Scientist: The site on 60S ribosomal protein L31 from Sordariomycetes sets a small hydrophobic patch among charged side chains and exposed backbone. A binder has to cover the patch while accommodating those polar groups.

The target is: MSSKAKQPAGKTQRSAIADVVAREYTIHLHKRLHGVTFKKRAPKAIKEIKAFATLSMGTTDVRVDPQLNKKIWEQGVKGVPYRLRIRISRRRNDEEGAKEKLYSYVQAVNVKNPKGLPTVVVEE

The starting minibinder is: SSEIEELMERLLELLLNAKSSEDLELIIDAFIAQIDQGVDEAVAKRRIESLAGGKPGAFEAMKKLYNANEKAFINVRLEARKRIREREAQ

Predicted structure:
């Protein structure tokens, strides 16, 4: 809610509310990492997750939860999971002087089998 | 390259036919569903064209630029959101 005094009903108010949203996706890392050497797969996976979030949420500022980062790296040379359930949250950046008013935050969602799960909007 | 820039300009023009930032997000979601999750191409194309003002060519323009230069595609997506939000604020 960036502006509330005498805010007109309809498009302007709806747009301000819609800026803050969260969605869960299943990201297909196997496809995105095809041909990438084992040593480079974890850093590439993080890069691909950030690119996916920018594509999906339309923000340049993407921040990755430390637990997601840990999940990507924790399997060592056995590699990155083929599929990963993630939650991407678009939030207001309240810092004074910020160039972008919105940023995206990406978290792992722990599910037994992310395969086949649809993209869903979630409440935060 | 000049060709990439022309593709970017073409796609931006088509995406600006979206009536709202929400419709742009639905266009992007439909594209992701096709290229990443195996949704039928004709279904994705019809949905994207409907959301882009009924104009043909948006899906093909998205595929062409995405395959040619994914970073350039993302830049157009970001610019489209910026311009649509500016339009909504007026």
């Amino acid at each position: 809610m960036s502006s509330k005094a005498k805010q007109p009903a309809g498009k302007t108010q709806r747009s301000a509310i819609a800026d803050v949203v969260a969605r869960e996706y299943t990201i297909h890392l196997h496809k995105r990492l095809h041909g990438v050497t084992f040593k480079k797969r974890a850093p590439k996976a993080i890069k691909e997750i950030k690119a996916f979030a920018t594509l999906s949420m339309g923000t340049t500022d993407v921040r990755v939860d430390p637990q997601l980062n840990k999940k990507i790296w924790e399997q060592g040379v056995k590699g990155v999971p083929y599929r990963l359930r993630i939650r991407i949250s678009r939030r207001r950046n309240d810092e004074e002087g910020a160039k972008e008013k919105l940023y995206s935050y990406v978290q792992a969602v722990n599910v037994k089998n992310p395969k086949g799960l649809p993209t869903v909007v979630v409440e935060e | 390259s000049s060709e990439i820039e022309e593709l970017m300009e073409r796609l931006l023009e088509l995406l600006l036919n979206a009536k709202s930032s929400e419709d742009l997000e639905l266009i992007i979601d439909a594209f992701i569903a096709q290229i990443d999750q195996g949704v039928d191409e004709a279904v994705a194309k019809r949905r994207i064209e409907s959301l882009a003002g009924g104009k043909p060519g948006a899906f093909e323009a998205m595929k062409k630029l995405y395959n040619a230069n994914e970073k350039a595609f993302i830049n157009v997506r970001l610019e489209a959101r910026k311009r649509i939000r500016e339009r909504e604020a007026q």

How do they meet?

Colleague: Binder helices 2 and 5 lie against the target helix carrying F52, T54 and L55, with salt bridges around the edges. Every structure and binding effect here is a computational judgment, with nothing measured. Each design swaps binder residues in the baseline, the best design so far.

Scientist: Take I to F at position 28, where isoleucine rests against target L55. Is that a stronger or weaker binder than the baseline?

Colleague: Much weaker, by prediction. No reliable bound arrangement emerges, so new contacts are unknown. A rigid ring may be too bulky for this spot.

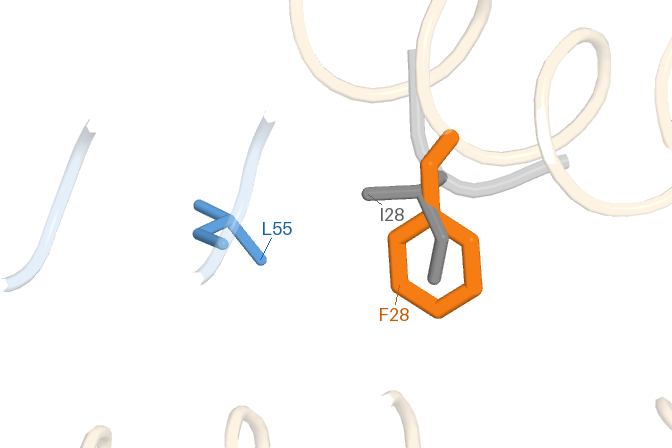
I to F at position 28 near target L55, with the old side chain gray, the new one orange and target residues blue. Each close-up shows one of several predicted models, with close polar atoms joined by dashes; only those that persist from model to model count as bonds in the text.

Scientist: Binder F73 touches target L55, while binder R81 lies against target G58, near the like charge of target R90. What are F to Y at position 73 and R to W at position 81 likely to do together?

Colleague: Likely diminish binding greatly, leaving the placement uncertain. A buried hydroxyl or an oversized tryptophan could be responsible.

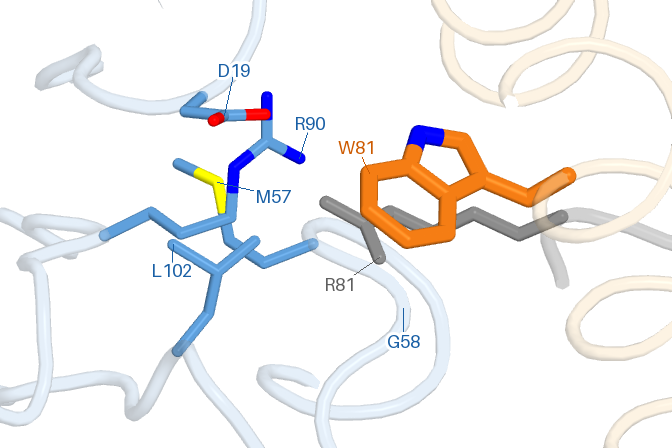
R to W at position 81, near target G58 and R90.

Scientist: Binder D29 only grazes target R23 and Y25. Does D to L at position 29 reduce affinity?

Colleague: Yes, predicted affinity decreases, with no dependable complex. Leucine may be a poor neighbor for a charged arginine and a tyrosine hydroxyl.

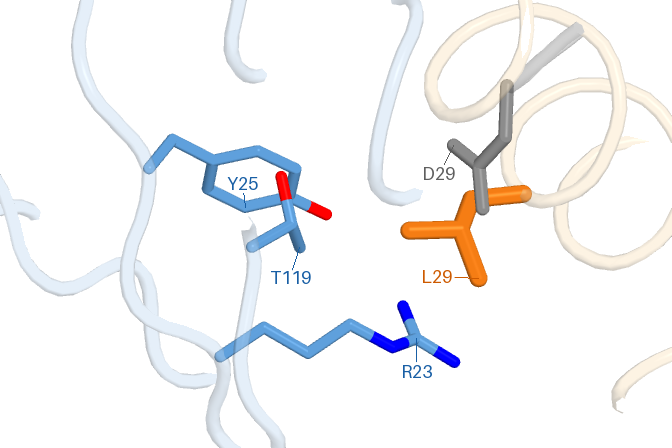
D to L at position 29, near target R23 and Y25.

Scientist: Binder Y66 hardly reaches target R32. In your view, does Y to E at position 66 make the binder stick better?

Colleague: No, computed binding is far worse, and the docking is unresolved. That faint contact doesn't explain it, especially as glutamate might be expected to attract arginine.

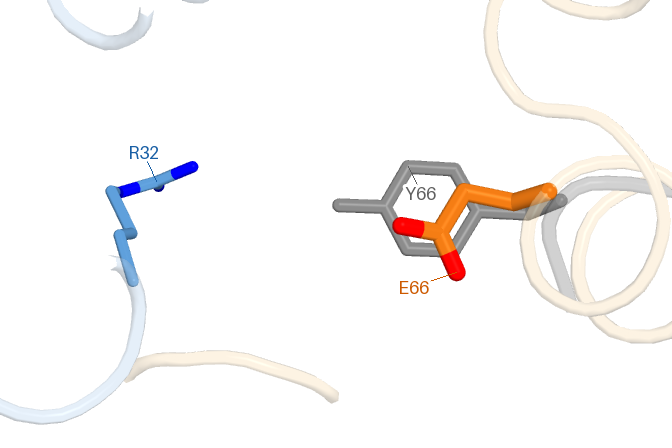
Y to E at position 66, overlaid on the baseline pose near target R32.

Scientist: I'm worried that I to M at position 28, changing the isoleucine against target L55, might wreck binding. Should I be?

Colleague: Yes, binding is predicted to worsen, though less than with phenylalanine. Neither gives a trustworthy pose, which suggests that isoleucine's compact, branched shape matters beyond its hydrophobicity.

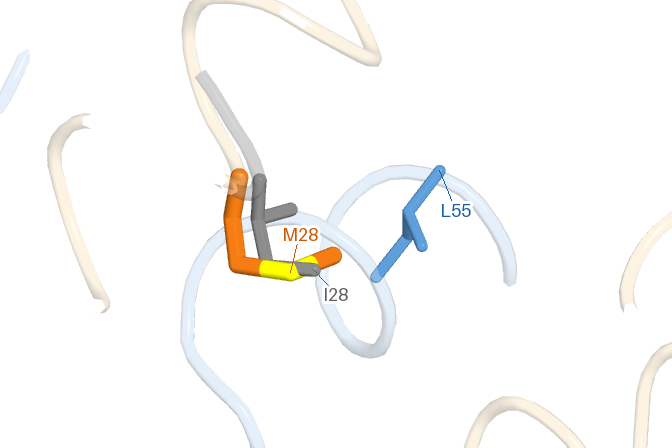
I to M at position 28, beside target L55.

Scientist: Binder I32 sits on target F52 and L55, and binder Q37 brushes target T26, H28 and T119. Is a design with I to W at position 32 and Q to I at position 37 stronger or weaker?

Colleague: Far weaker in the prediction, with no settled fit. Tryptophan may crowd the patch, though losing glutamine's amide could also matter.

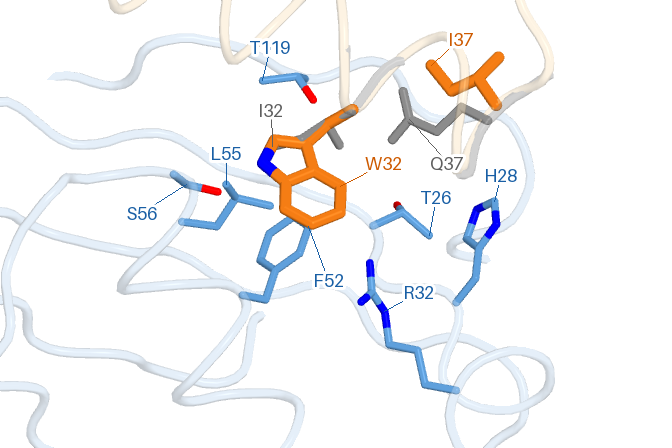
I to W at position 32 and Q to I at position 37, overlaid on the baseline pose near target T26, F52 and L55.

Scientist: Binder E25 forms salt bridges with target R23 and R90, while binder E88 skims target K11. What are E to T at position 25 and E to I at position 88 likely to do?

Colleague: Likely diminish binding. The new contacts are unclear, but short, neutral threonine cannot replace those salt bridges. Either swap could contribute.

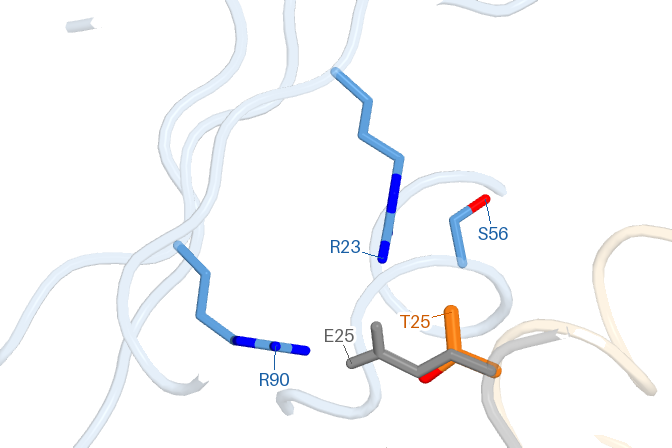
E to T at position 25, overlaid on the baseline pose near target R23 and R90.

Scientist: Binder D36 pairs with target R32, and its backbone hydrogen-bonds to target H28 and K31. Binder Y66 just reaches that same arginine. Does D to K at position 36 with Y to I at position 66 reduce affinity?

Colleague: Yes, modelled affinity falls steeply, and no convincing complex forms. Lysine probably repels target R32, although its effect isn't isolated.

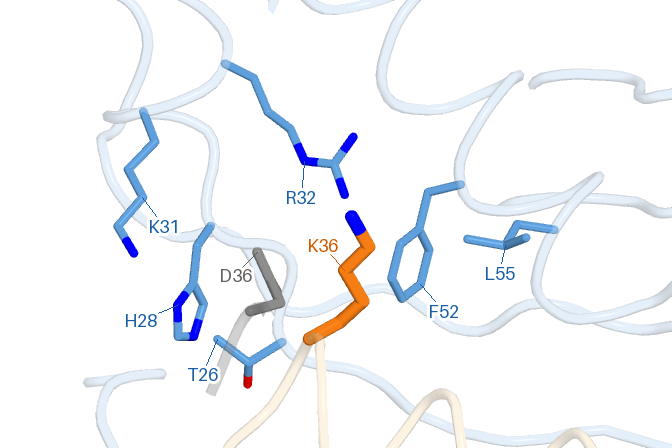
D to K at position 36, near target H28, K31 and R32.

Scientist: Does E to D at position 88, where glutamate lightly touches target K11, help the binder stick?

Colleague: No, predicted binding is worse, with an uncertain pose. The charge is unchanged and the contact marginal, so the cause is unclear.

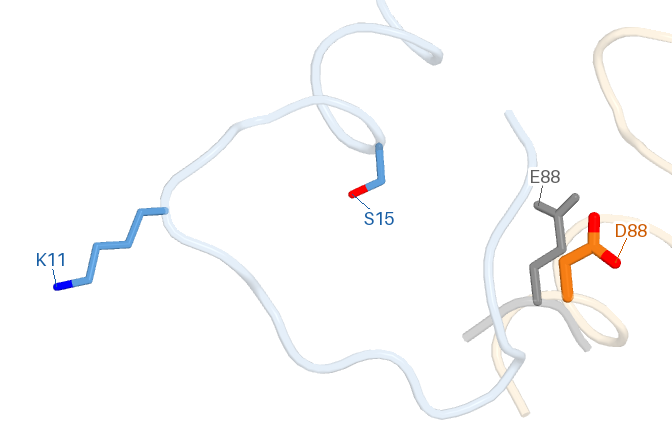
E to D at position 88, near target K11 and S15.

Scientist: Binder R77 lies against target L55 and G58 and hydrogen-bonds to the backbone of target L55 and S56. Should R to D at position 77 worry me?

Colleague: Yes, binding is predicted to worsen sharply, with no reliable placement. Aspartate may bring unwelcome negative charge toward the backbone carbonyls ending that target helix.

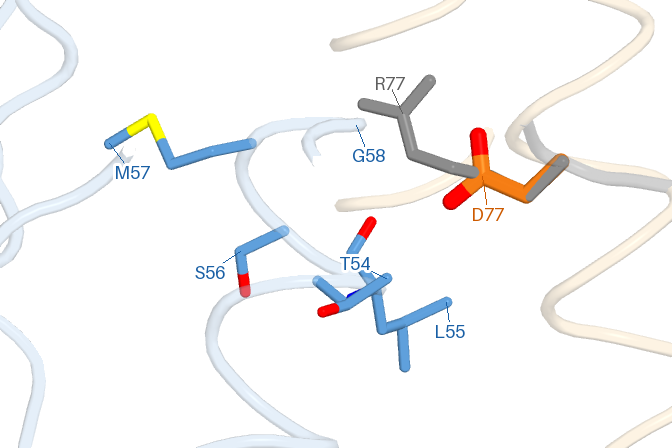
R to D at position 77, overlaid on the baseline pose near target L55, S56 and G58.

Scientist: Binder R85 makes a salt bridge with target D19, and binder E88 grazes target K11. With R to A at position 85 and E to K at position 88, is binding stronger or weaker?

Colleague: Much weaker, as computed, and the arrangement is unresolved. Losing the bridge, putting lysine near lysine, or both could explain it.

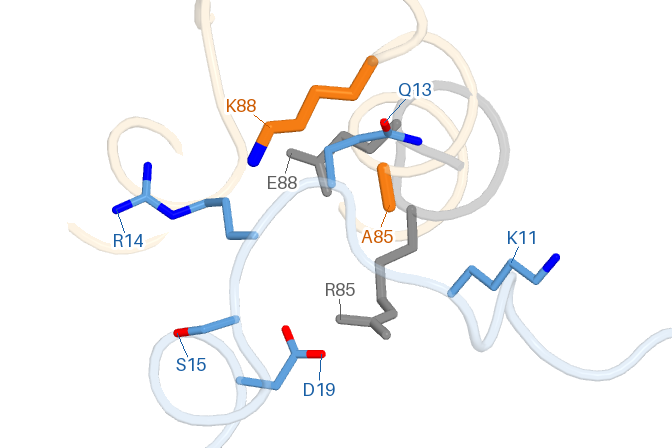
R to A at position 85 and E to K at position 88, near target K11 and D19.

Scientist: Binder I35 and Y66 make only glancing contact with target K31 and R32, respectively. What are I to E at position 35 and Y to K at position 66 likely to do?

Colleague: Likely enhance binding greatly, so this becomes the baseline. Binder E35 makes a backbone hydrogen bond to target K31, and binder I32 gains contact with target Y25. Binder D36 now bonds to the backbone of target H28, replacing the bond from its own backbone. Glutamate may suit this basic edge, whereas binder K66 sits near the like charge of target R32. Still, neither swap can be credited alone.

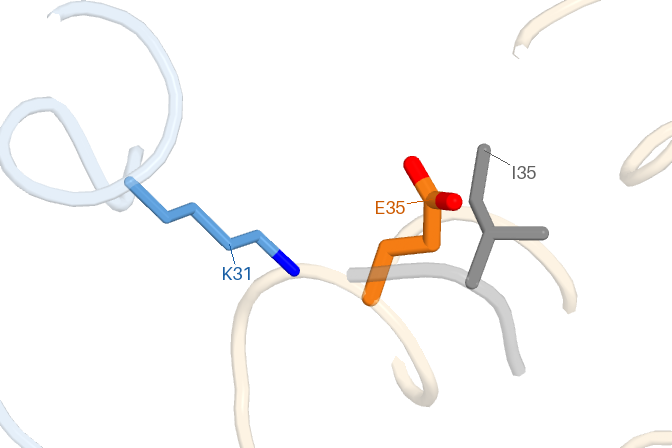
I to E at position 35, beside target K31.

Scientist: Binder L26 has no consistent contact with the target. Does L to K at position 26 reduce affinity?

Colleague: No, predicted affinity rises substantially, and this swap joins the baseline. Lysine has no lasting target contact either, so contacts don't explain the gain. Perhaps it suits an exposed helix surface better than leucine.

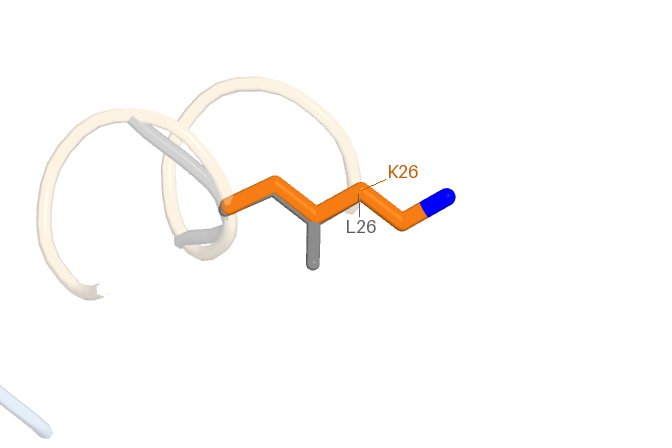
L to K at position 26, with no target residue close enough to draw.

Scientist: In this baseline, binder Q37 rests on target T26, hydrogen-bonding to its backbone and to target T119. Binder K66 remains near target R32. Does Q to E at position 37 with K to P at position 66 improve sticking?

Colleague: No, modelled binding is far worse, without a credible pose. Glutamate lacks the amide's hydrogen-bond donor, and proline may disrupt binder helix 4. Either could suffice.

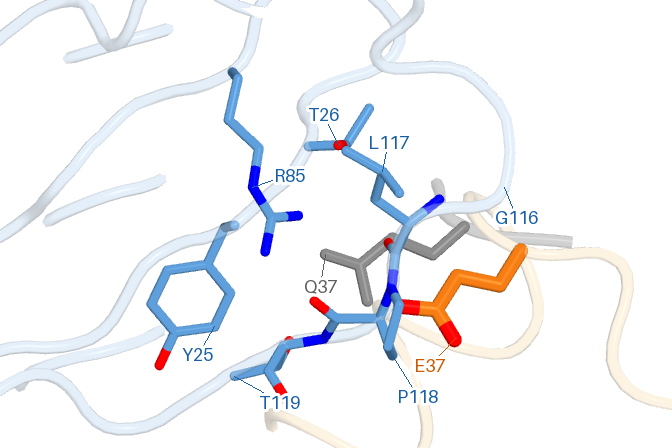
Q to E at position 37, overlaid on the baseline pose near target T26 and T119.

Scientist: Binder D29 now pairs with target R23 and both touches and hydrogen-bonds to target Y25. Binder R77 still meets target L55, S56 and G58. Should I worry about D to S at position 29 with R to T at position 77?

Colleague: No, predicted binding is about the same, and the baseline stays. Binder S29 has no steady partner, while T77 touches target L55. Binder E25 loses its salt bridges, and D36 its packing against target H28. However, binder R81 gains a hydrogen bond to the backbone of target L55, possibly taking over the missing arginine's role.

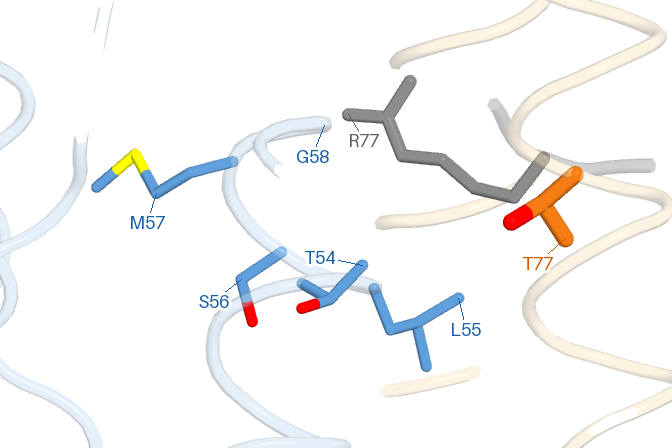
R to T at position 77, near target L55, S56 and G58.

Scientist: Binder D36 nestles against target I27 and H28, bonds to the latter's backbone and pairs with target R32. Is D to Q at position 36 stronger or weaker than the baseline?

Colleague: Far weaker, by prediction. Glutamine touches target H28 and F52 but loses the salt bridge and backbone bond. Binder D29 also stops packing against target Y25, and binder E35 and Q37 lose their hydrogen bonds to target K31 and T26, respectively. The short, charged aspartate appears to anchor this whole stretch.

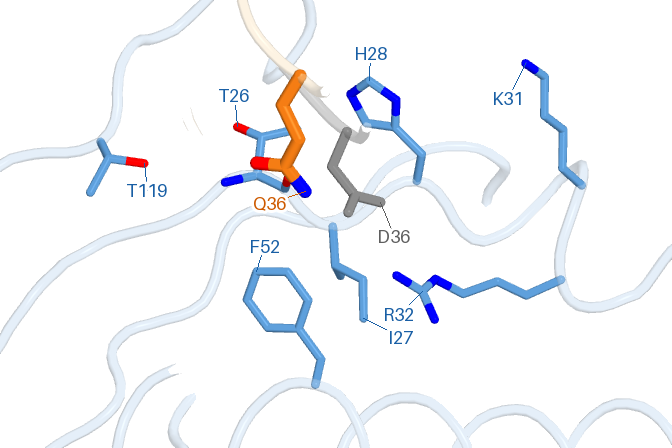
D to Q at position 36, near target H28, R32 and F52.

Scientist: Binder Q37 bonds to target T26 and T119, and binder I74 leans on target T54 and L55. What are Q to L at position 37 and I to S at position 74 likely to do?

Colleague: Likely diminish binding severely, with no clear docking. Leucine cannot make those hydrogen bonds and serine offers little hydrophobic surface, so both may contribute.

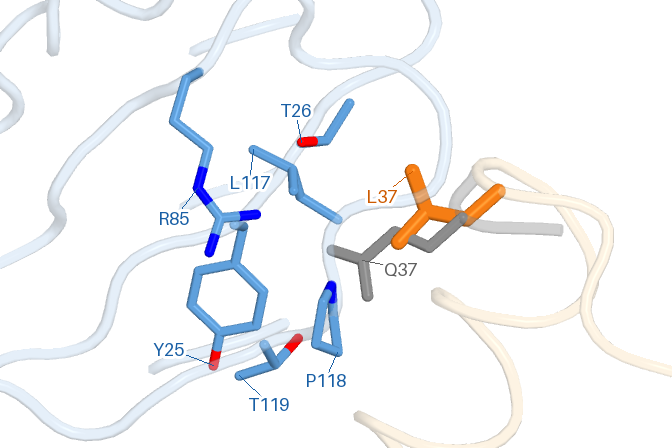
Q to L at position 37, overlaid on the baseline pose near target T26 and T119.

Scientist: Binder L78 tucks against target T54, G58, T59 and T60. Does L to E at position 78 reduce affinity?

Colleague: Yes, expected affinity drops sharply, and the pose is unreliable. Burying a carboxylate there without a positive partner is probably costly.

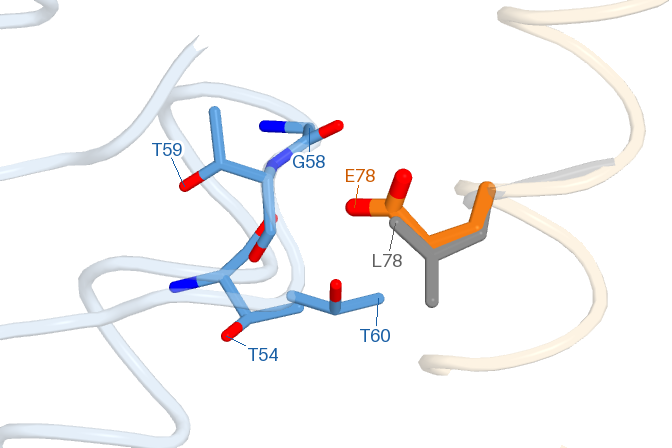
L to E at position 78, overlaid on the baseline pose near target T54, G58, T59 and T60.

Scientist: Which design ranks highest overall?

Colleague: The one with L to K at position 26, I to E at position 35 and Y to K at position 66. It has a confidently modelled interface and is predicted to bind far better than the start.

Its sequence is: SSEIEELMERLLELLLNAKSSEDLEKIIDAFIAQEDQGVDEAVAKRRIESLAGGKPGAFEAMKKLKNANEKAFINVRLEARKRIREREAQ

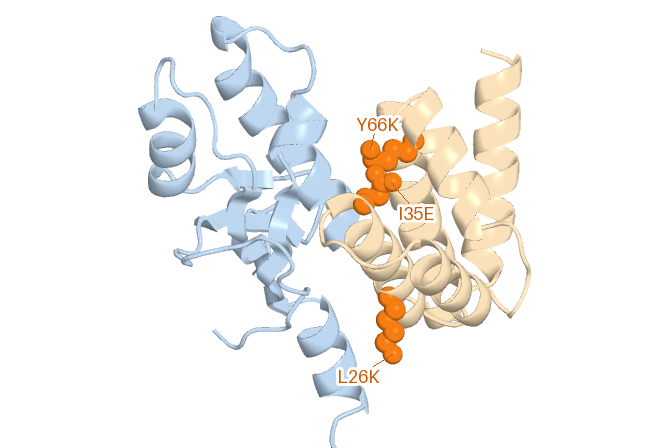
The final complex, with the target pale blue, the binder pale orange and side chains that differ from the start as orange spheres.

Scientist: What does this target want from a binder?

Colleague: The predictions favor closely fitted hydrophobic side chains around target L55 and the following loop: binder I28, I32, F73, I74 and L78. Single swaps support I28 and L78, while evidence for the others comes from pairs.

Beside that patch, they favor aspartate at binder position 36 to engage target H28 and R32, and probably glutamine at 37 for target T26 and T119. They also favor binder E35 and K66 as a pair, and K26 despite its lack of steady contact. Some polar contacts look negotiable, since binder positions 29 and 77 tolerate small polar residues together.

They argue against a ring or flexible chain at binder position 28, leucine at 29, losing the negative charge at 36, shortening the glutamate at 88, and acidic side chains at 66, 77 or 78.